# Substitutions in a minibinder against the TruD TRUD domain

The target is the TRUD domain of tRNA pseudouridine synthase D from Haemophilus influenzae.

Target sequence: GFPNYFTEQRFGREGHNLTQALRWAQGEIKVKDRKKRSFYLSAARSEIFNLVVAARIAKGATNQVLPNDIVQLAGSHSWFKADEKEDLNALQVRLENQDILLTAPLIGEDILAASDIENEIVNQHSVFDPLMKQERMKAARRPLLMKAKGFSWAFEL

Starting binder sequence: MRVLEVRVRFDEDVSEDEIRRTLEHIMYALRRYVAMKLGVSDEDITITSEADEDEPNVYIIYIRVYD

Here is the predicted structure of the unmutated complex.
């Protein structure tokens, strides 16, 4: 027996909120209710965060500092970009020592370009950019949700 | 039908509840990502998980794509 067997998730309220967020972003509906605006923005930000996480899993990059990654200091909300001035090998050691954490984005009006994997996902969702500006959403970084010591995957995408 | 497999190992001090919530999150994210990459609808994907029988703290996610 295994009590932590998980069944297929069904889209319900979250799927509705994402659909409405897209319609709002495309100008198909107007959203006046502050509570609904919050739910729809949250759905869009969560979807993009989740897609970035999944992309890193699919590319085997959940425990590797990539060029231009935005990494967070463990135990804090402070982050920095692993740009050309940074020694990626040194950062990799810090990641392995749990001194820094890999992150994925919650989009906002002020999001920074990051790794190629992340940028690809974010750019595919640029339809939301005007709403992020309109609603003055602050971009944020969140740690990836897993600290996998070993992933193996079989995929041909 | 295609079956994609993702194996996830959790650190020893991750609680059973946190494992469950993390797996649900990963499965949801992977479903969305696979649908996007393969150009299939959510109806064509089923996704399940189970604990590995032999390796503690390892879970296997199965993504089944009907095409």
């Amino acid at each position: 027996g295994f009590p932590n067997y998980f069944t297929e998730q069904r889209f319900g309220r979250e799927g509705h909120n994402l659909t409405q967020a897209l319609r709002w972003a495309q100008g198909e509906i107007k959203v006046k209710d502050r509570k609904k605006r919050s739910f729809y923005l949250s759905a869009a930000r969560s979807e993009i965060f989740n897609l970035v996480v999944a992309a890193r899993i699919a590319k085997g990059a959940t425990n590797q500092v990539l060029p231009n990654d935005i990494v967070q200091l463990a135990g804090s909300h402070s982050w920095f970009k692993a740009d050309e001035k940074e020694d990626l090998n040194a950062l990799q050691v810090r990641l392995e020592n749990q001194d820094i954490l890999l992150t994925a984005p919650l989009i906002g009006e002020d999001i920074l370009a990051a790794s190629d994997i992340e940028n690809e996902i974010v750019n595919q969702h640029s339809v939301f950019d005007p709403l992020m500006k309109q609603e003055r959403m602050k971009a944020a970084r969140r740690p990836l949700l897993m600290k996998a010591k070993g992933f193996s995957w079989a995929f041909e995408l | 039908m295609r079956v994609l497999e993702v194996r996830v190992r959790f650190d020893e001090d991750v609680s059973e509840d946190e494992i469950r919530r993390t797996l649900e999150h990963i499965m949801y994210a992977l479903r969305r990502y696979v649908a996007m990459k393969l150009g299939v609808s959510d109806e064509d994907i089923t996704i399940t998980s189970e604990a590995d029988e032999d390796e503690p703290n390892v879970y296997i996610i199965y993504i089944r794509v009907y095409d």

All structures and changes in binding described here come from computation, not from measurement.

1. What does p.Ile47Thr, in the binder's second strand, do to the starting design? The variant scores above it. Ile47 only grazes target Thr7 and Glu8, whereas Thr47 rests against Glu8 and hydrogen-bonds to it. A hydroxyl probably suits this carboxylate better than a hydrocarbon does. The variant becomes the parent, the best design so far, on which further substitutions are made.

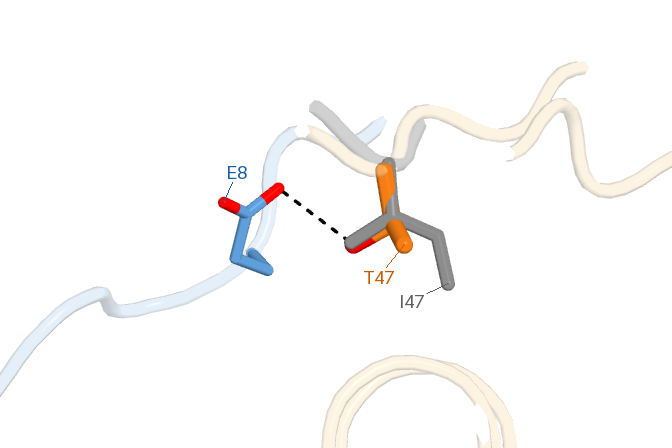
The p.Ile47Thr site beside target Glu8, with the old side chain in gray, the new one in orange and the target in blue. Here and below, any dashes link polar atoms that lie close in one sampled model; the discussion ignores those that don't recur across predictions.

2. How does p.Leu30Trp fare in the binder's first helix? It scores far below the parent and is dropped. Leu30 lies against target Ala54, Ile57 and Trp153. The tryptophan variant yields no reliable model of the complex, so its contacts are unknown, but the indole may be too bulky for this hydrophobic site.

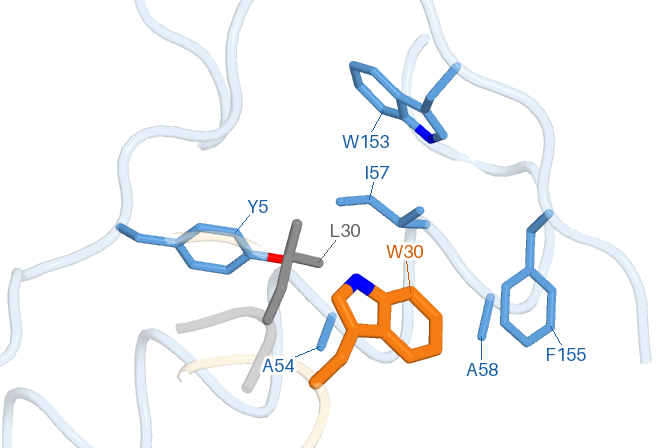
The p.Leu30Trp site with target Ala54, Ile57, Trp153 and nearby residues.

3. What follows from p.Leu4Phe/p.Asp11Gly/p.Glu12Ser/p.Ala29Ile, spanning the first strand, a loop and the first helix? This set scores above the parent and is carried forward. Ile29 keeps alanine's contact with target Asn50 and adds Val53 and Ala54, while binder Phe4 reaches target Leu157 as well as Phe155. Gly11 gives up a salt bridge to target Lys149 and a backbone hydrogen bond to Lys147; binder position 12 has no lasting contact either way. Better hydrophobic packing may outweigh the losses, though no single substitution can be credited.

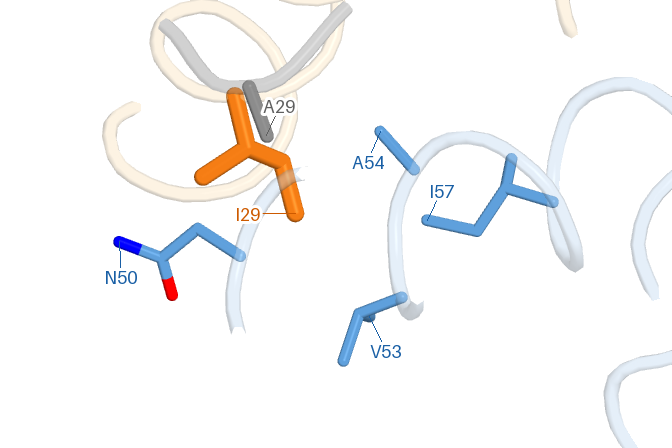
The p.Ala29Ile site with target Asn50, Val53, Ala54 and Ile57.

4. Where does the loop substitution p.Asp42Val leave the design? It scores far below the parent, so Asp42 stays. The aspartate brushes target Phe11, while valine finds no steady partner. The binder also changes position, and its Arg9 loses backbone hydrogen bonds to target Lys149 and Gly150. Aspartate may help shape the loop, since so faint a contact hardly explains the drop.

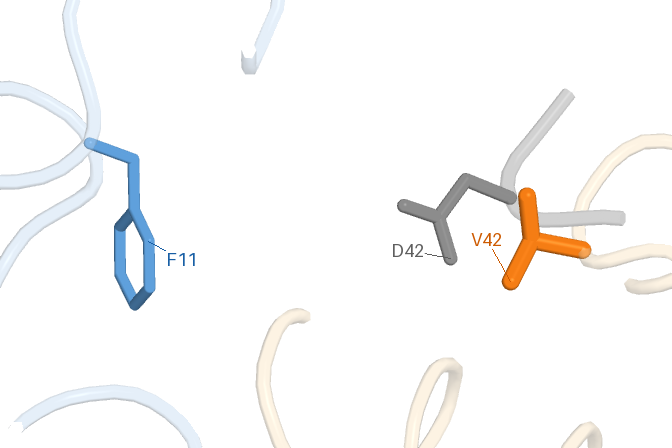
The p.Asp42Val site with target Phe11.

5. What is the effect of p.His25Tyr in the first helix? The variant scores above the parent and replaces it. His25 scarcely reaches target Asn50, but Tyr25 lies against both Thr7 and Asn50 and hydrogen-bonds to the latter. The longer aromatic side chain seems to span the gap, offering a ring for packing and a hydroxyl suited to polar surroundings.

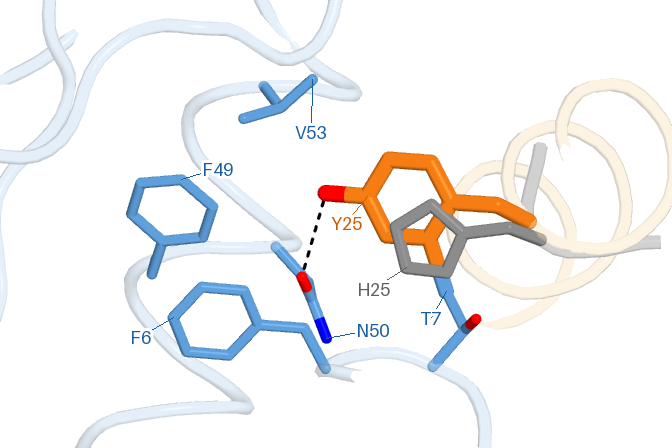
The p.His25Tyr site with target Phe6, Thr7, Phe49, Asn50 and Val53.

6. Does p.Val14Asp, in the loop before that helix, alter the outcome? It scores about level with the parent, which is kept. Val14 leans on target Lys147, whereas aspartate only skims it. Although the charges are opposite, no salt bridge appears.

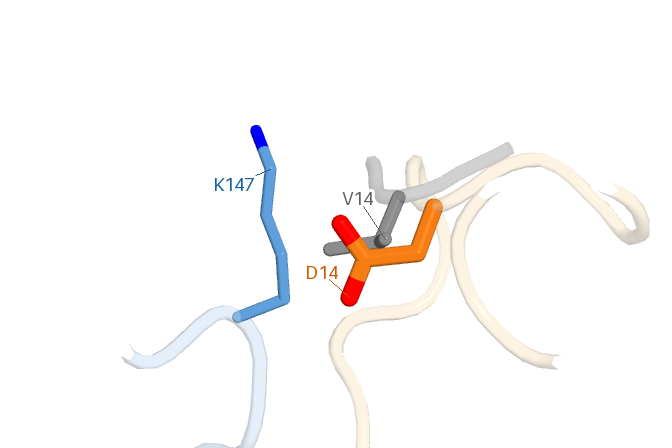
The p.Val14Asp site with target Lys147.

7. How does p.Arg7Lys/p.Arg9Gln/p.Glu16Asp/p.Ile26Leu compare? It scores much the same as the parent and is not adopted. In the first strand, positions 7 and 9 keep their backbone hydrogen bonds, the former to target Ser152 and the latter to Lys149 and Gly150. Such bonds need no particular side chain, which probably explains the tolerance. In the helix, Leu26 meets target Phe151 as isoleucine does, and position 16 stays out of contact.

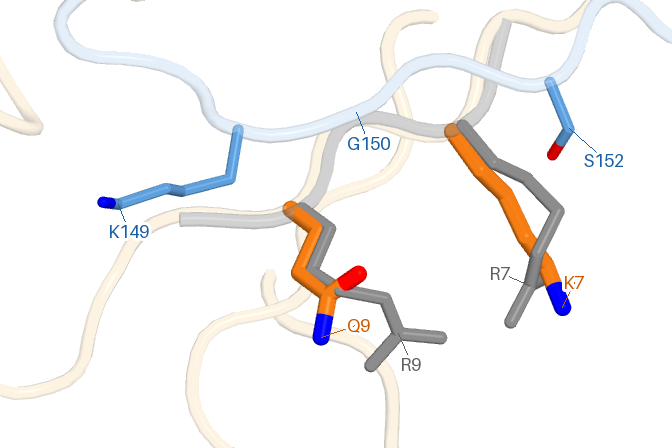
The p.Arg9Gln and p.Arg7Lys sites with target Lys149, Gly150 and Ser152.

8. What comes of p.Arg7Lys/p.Arg31Lys/p.Lys37Gln/p.Ser41Pro? Variant and parent score about alike, and the parent stands. Lys7 preserves the backbone bond to target Ser152, and binder positions 31 and 41 have no steady partner before or after. Gln37 exchanges lysine's faint contact with target Glu120 for packing against Leu157, with no evident net benefit.

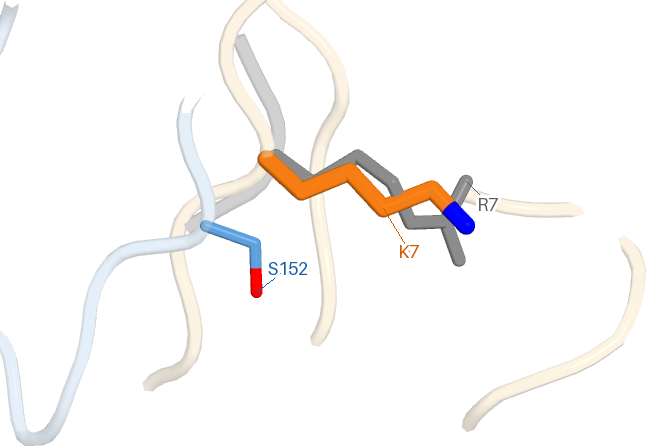
The p.Arg7Lys site with target Ser152.

9. What happens with p.Glu5Pro/p.Arg9Ala/p.Ile26Leu/p.Arg31Lys? The set scores on a par with the parent and is left behind. Pro5, which lacks an amide hydrogen, loses the strand's backbone bond to target Ala154 but touches Phe155. Binder Ala9 retains its backbone pairing, Leu26 adds target Leu145 to Phe151, and the previously unengaged position 31 forms a salt bridge with target Glu8. These gains and losses may cancel.

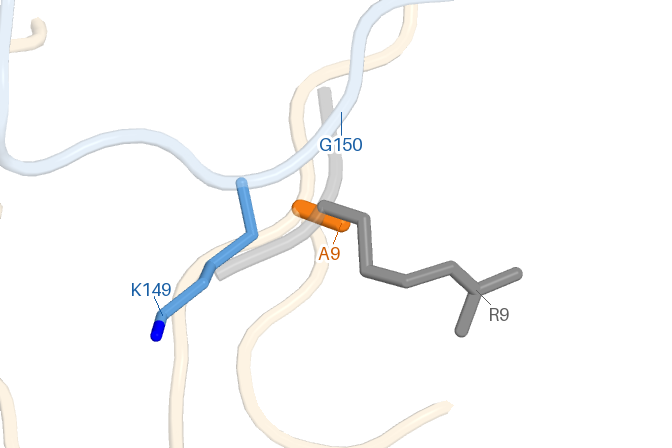
The p.Arg9Ala site with target Lys149 and Gly150.

10. How does the first strand respond to p.Arg9Trp? The variant scores about even with the parent, so Arg9 remains. Tryptophan holds the same backbone bonds to target Lys149 and Gly150 and also lies across Gly150, Phe151 and Ser152. The extra contact brings no clear gain in predicted binding.

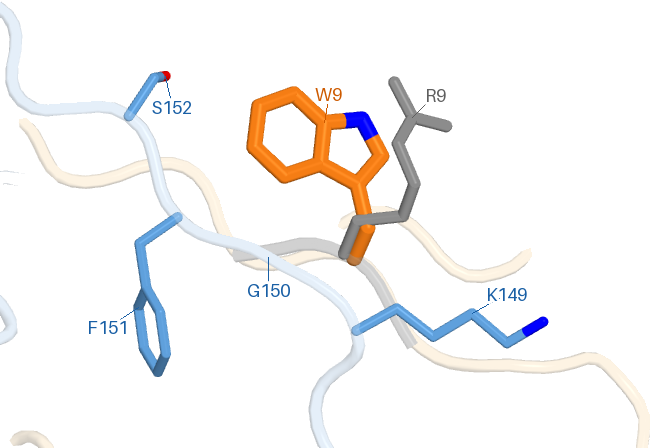
The p.Arg9Trp site with target Lys149, Gly150, Phe151 and Ser152.

11. What does p.Glu24Leu do in the first helix? It scores neither clearly above nor below the parent and is not kept. Glu24 has no lasting target contact, while leucine meets target Asn4 and Phe6. The binder settles differently, bringing its Leu30 against target Trp153 and its Arg32 against target Phe11. This appears to be an alternative fit of similar quality.

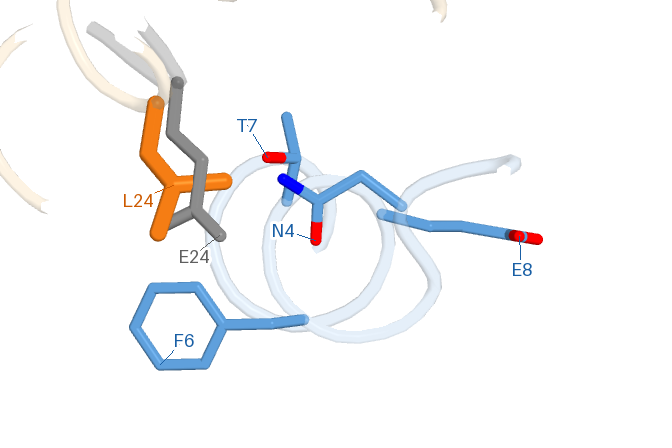
The p.Glu24Leu site with target Asn4, Phe6, Thr7 and Glu8.

12. Where does p.Arg9Tyr stand? It scores roughly equal to the parent, which stays. Like tryptophan, tyrosine keeps arginine's backbone bonds and adds packing along target Gly150, Phe151 and Ser152. The main chain seems to do the useful work at this binder position.

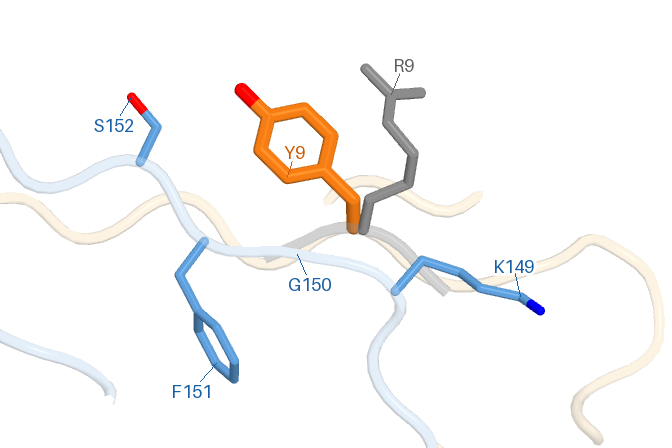
The p.Arg9Tyr site with target Lys149, Gly150, Phe151 and Ser152.

13. What results from p.Ile29Leu in the first helix? The variant scores far below the parent and is discarded. Both isomers touch target Asn50, Val53 and Ala54, so their partners do not explain the difference, although binder Leu30 loses its contact with target Ala54. Moving the branch point one carbon away from the backbone may spoil a close fit between the helices.

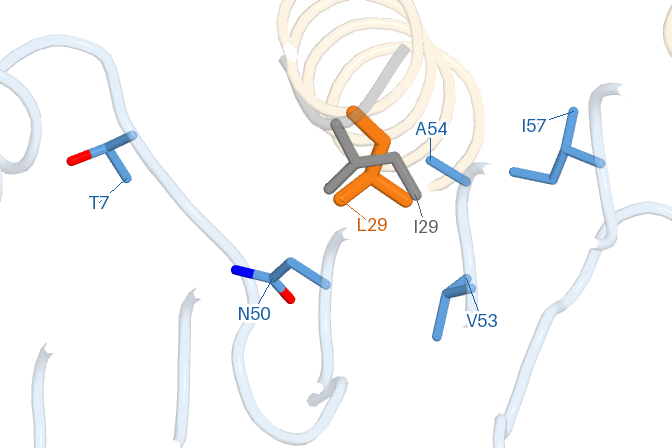
The p.Ile29Leu site with target Thr7, Asn50, Val53, Ala54 and Ile57.

14. How does p.Arg7Lys/p.Tyr25Asn/p.Ala35Arg/p.Ile61Val perform? It scores far below the parent, and none of it is retained. Asn25 touches target Tyr5 in place of Thr7 and Asn50, forfeiting the hydrogen bond. The binder's first strand slips register: Lys7 pairs with target Ala154 instead of Ser152 and forms a salt bridge with Glu156. Binder Ile29 loses target Val53, while positions 35 and 61 remain out of contact. Because Lys7 is tolerated in other variants, losing Tyr25 is a plausible cause, but it is not isolated here.

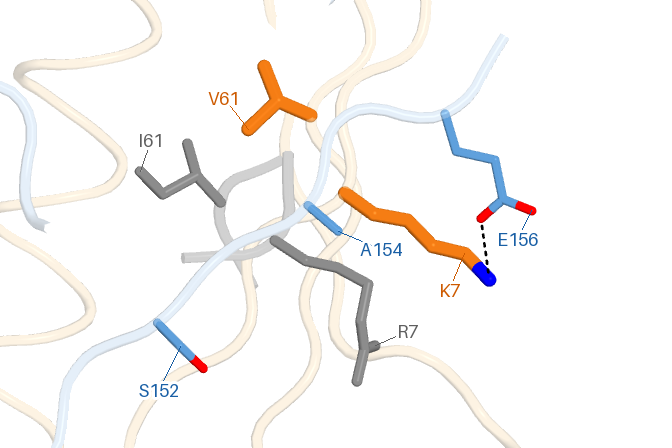
The p.Arg7Lys and p.Ile61Val sites with target Ser152, Ala154 and Glu156.

15. What is the outcome of p.Arg7Lys/p.Arg9Ala/p.Ile26Leu/p.Lys37Arg? The combination scores about level with the parent and does not displace it. Lys7 and Ala9 maintain the strand pairing, and Leu26 maintains the contact with target Phe151. Position 37 goes from grazing target Glu120 to sitting near Lys59, a meeting of like charges with no visible net cost.

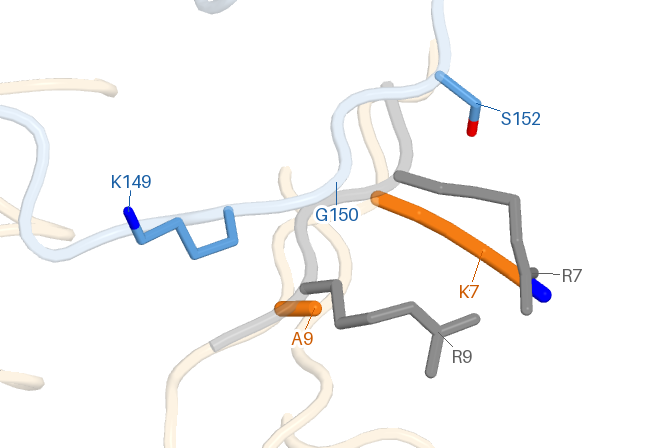
The p.Arg9Ala and p.Arg7Lys sites with target Lys149, Gly150 and Ser152.

16. How does p.Thr22Tyr, in the first helix, turn out? It scores below the parent, so Thr22 is kept. Threonine makes only glancing contact with target Lys147; tyrosine presses against Phe2 and Lys147 and hydrogen-bonds to the backbone of Leu145. These added contacts do not explain the decline. A new backbone bond from binder Arg7 to target Phe151 hints that accommodating the ring disturbs the strand pairing.

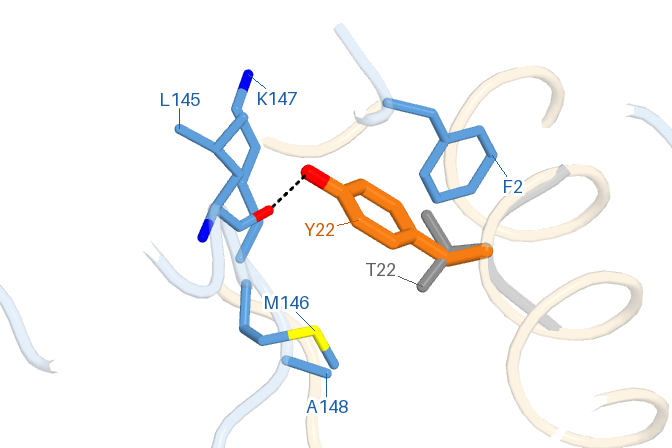
The p.Thr22Tyr site with target Phe2, Leu145, Met146, Lys147 and Ala148.

17. What does p.Phe4Leu/p.Tyr25Arg/p.Ile29Met/p.Asp52Glu bring? This variant scores far below the parent and is set aside. It cannot be placed on the target with confidence. In the parent, Phe4 touches target Glu156, binder Tyr25 and Ile29 converge on target Asn50, and the binder's loop residue Asp52 has no steady partner. Replacing both helix residues may be the trouble, though the effects cannot be separated.

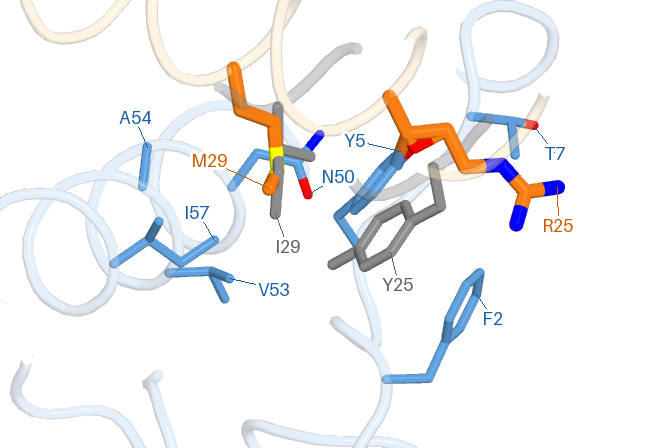
The p.Ile29Met and p.Tyr25Arg sites with target Thr7, Asn50, Val53, Ala54 and nearby residues.

18. Does p.Glu18Gln, early in the first helix, make a difference? It scores much like the parent, which is retained. Removing the charge trades a marginal contact with target Lys147 for packing against Phe2, suggesting that the glutamate's charge contributes little.

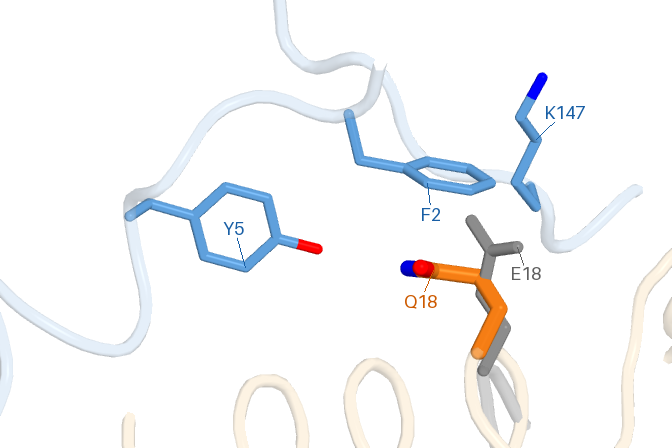
The p.Glu18Gln site with target Phe2, Tyr5 and Lys147.

19. How does p.Ile29Met fare alone? It scores far below the parent and is rejected. Isoleucine's fit against target Asn50, Val53 and Ala54 gives way to a complex too uncertain to interpret. Together with the leucine result, this suggests that hydrophobicity is not enough and that the site prefers isoleucine's compact, beta-branched shape.

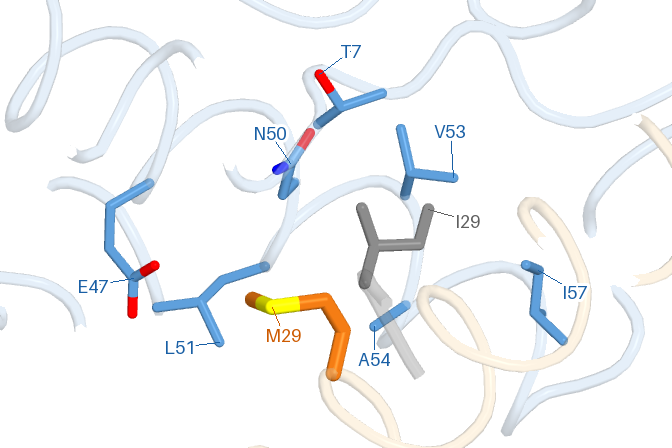
The p.Ile29Met site with target Asn50, Val53, Ala54 and nearby residues.

The best design overall is variant 5, which scores far above the start and has a confidently predicted interface. It carries p.Leu4Phe/p.Asp11Gly/p.Glu12Ser/p.His25Tyr/p.Ala29Ile/p.Ile47Thr.

Final binder sequence: MRVFEVRVRFGSDVSEDEIRRTLEYIMYILRRYVAMKLGVSDEDITTTSEADEDEPNVYIIYIRVYD

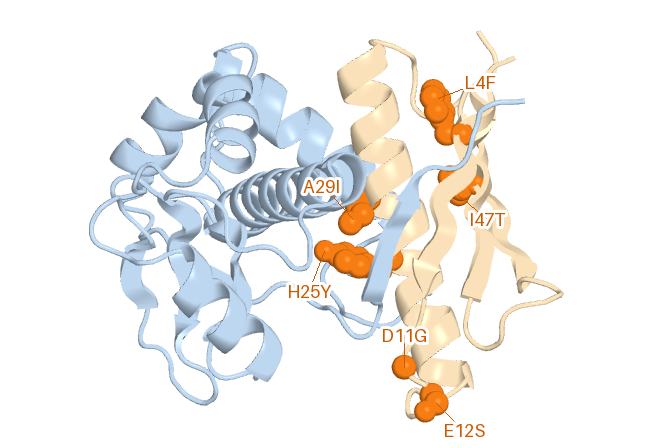
The final complex, with the target in pale blue, the binder in pale orange and the side chains that differ from the start as orange spheres.

For this target, the predictions favor a binder that pairs a strand with the target's strand and lays a helix against its helix. Binder positions 5, 7 and 9 bond through their backbones to target Ala154, Ser152, Gly150 and Lys149, while binder Val6 and Val8 meet target Trp153 and Phe151. Keeping that register appears to matter more than the side chains at positions 7 and 9.

Along the binder's helix, the predictions favor tyrosine at 25 to pack against and hydrogen-bond to target Asn50, isoleucine at 29 against Asn50, Val53 and Ala54, and a moderately sized hydrophobic residue, leucine, at 30 against Ala54 and Ile57. The modelled interface also includes binder Tyr28, Tyr33 and Met36, and a salt bridge from Arg32 to target Glu47, though no variant tests these. Outside the helix, threonine is preferred to isoleucine at binder position 47.

The predictions argue against leucine or methionine at binder position 29, tryptophan at 30, tyrosine at 22 and valine in place of Asp42. They give little reason to add bulk at positions such as 9 merely to touch more of the target.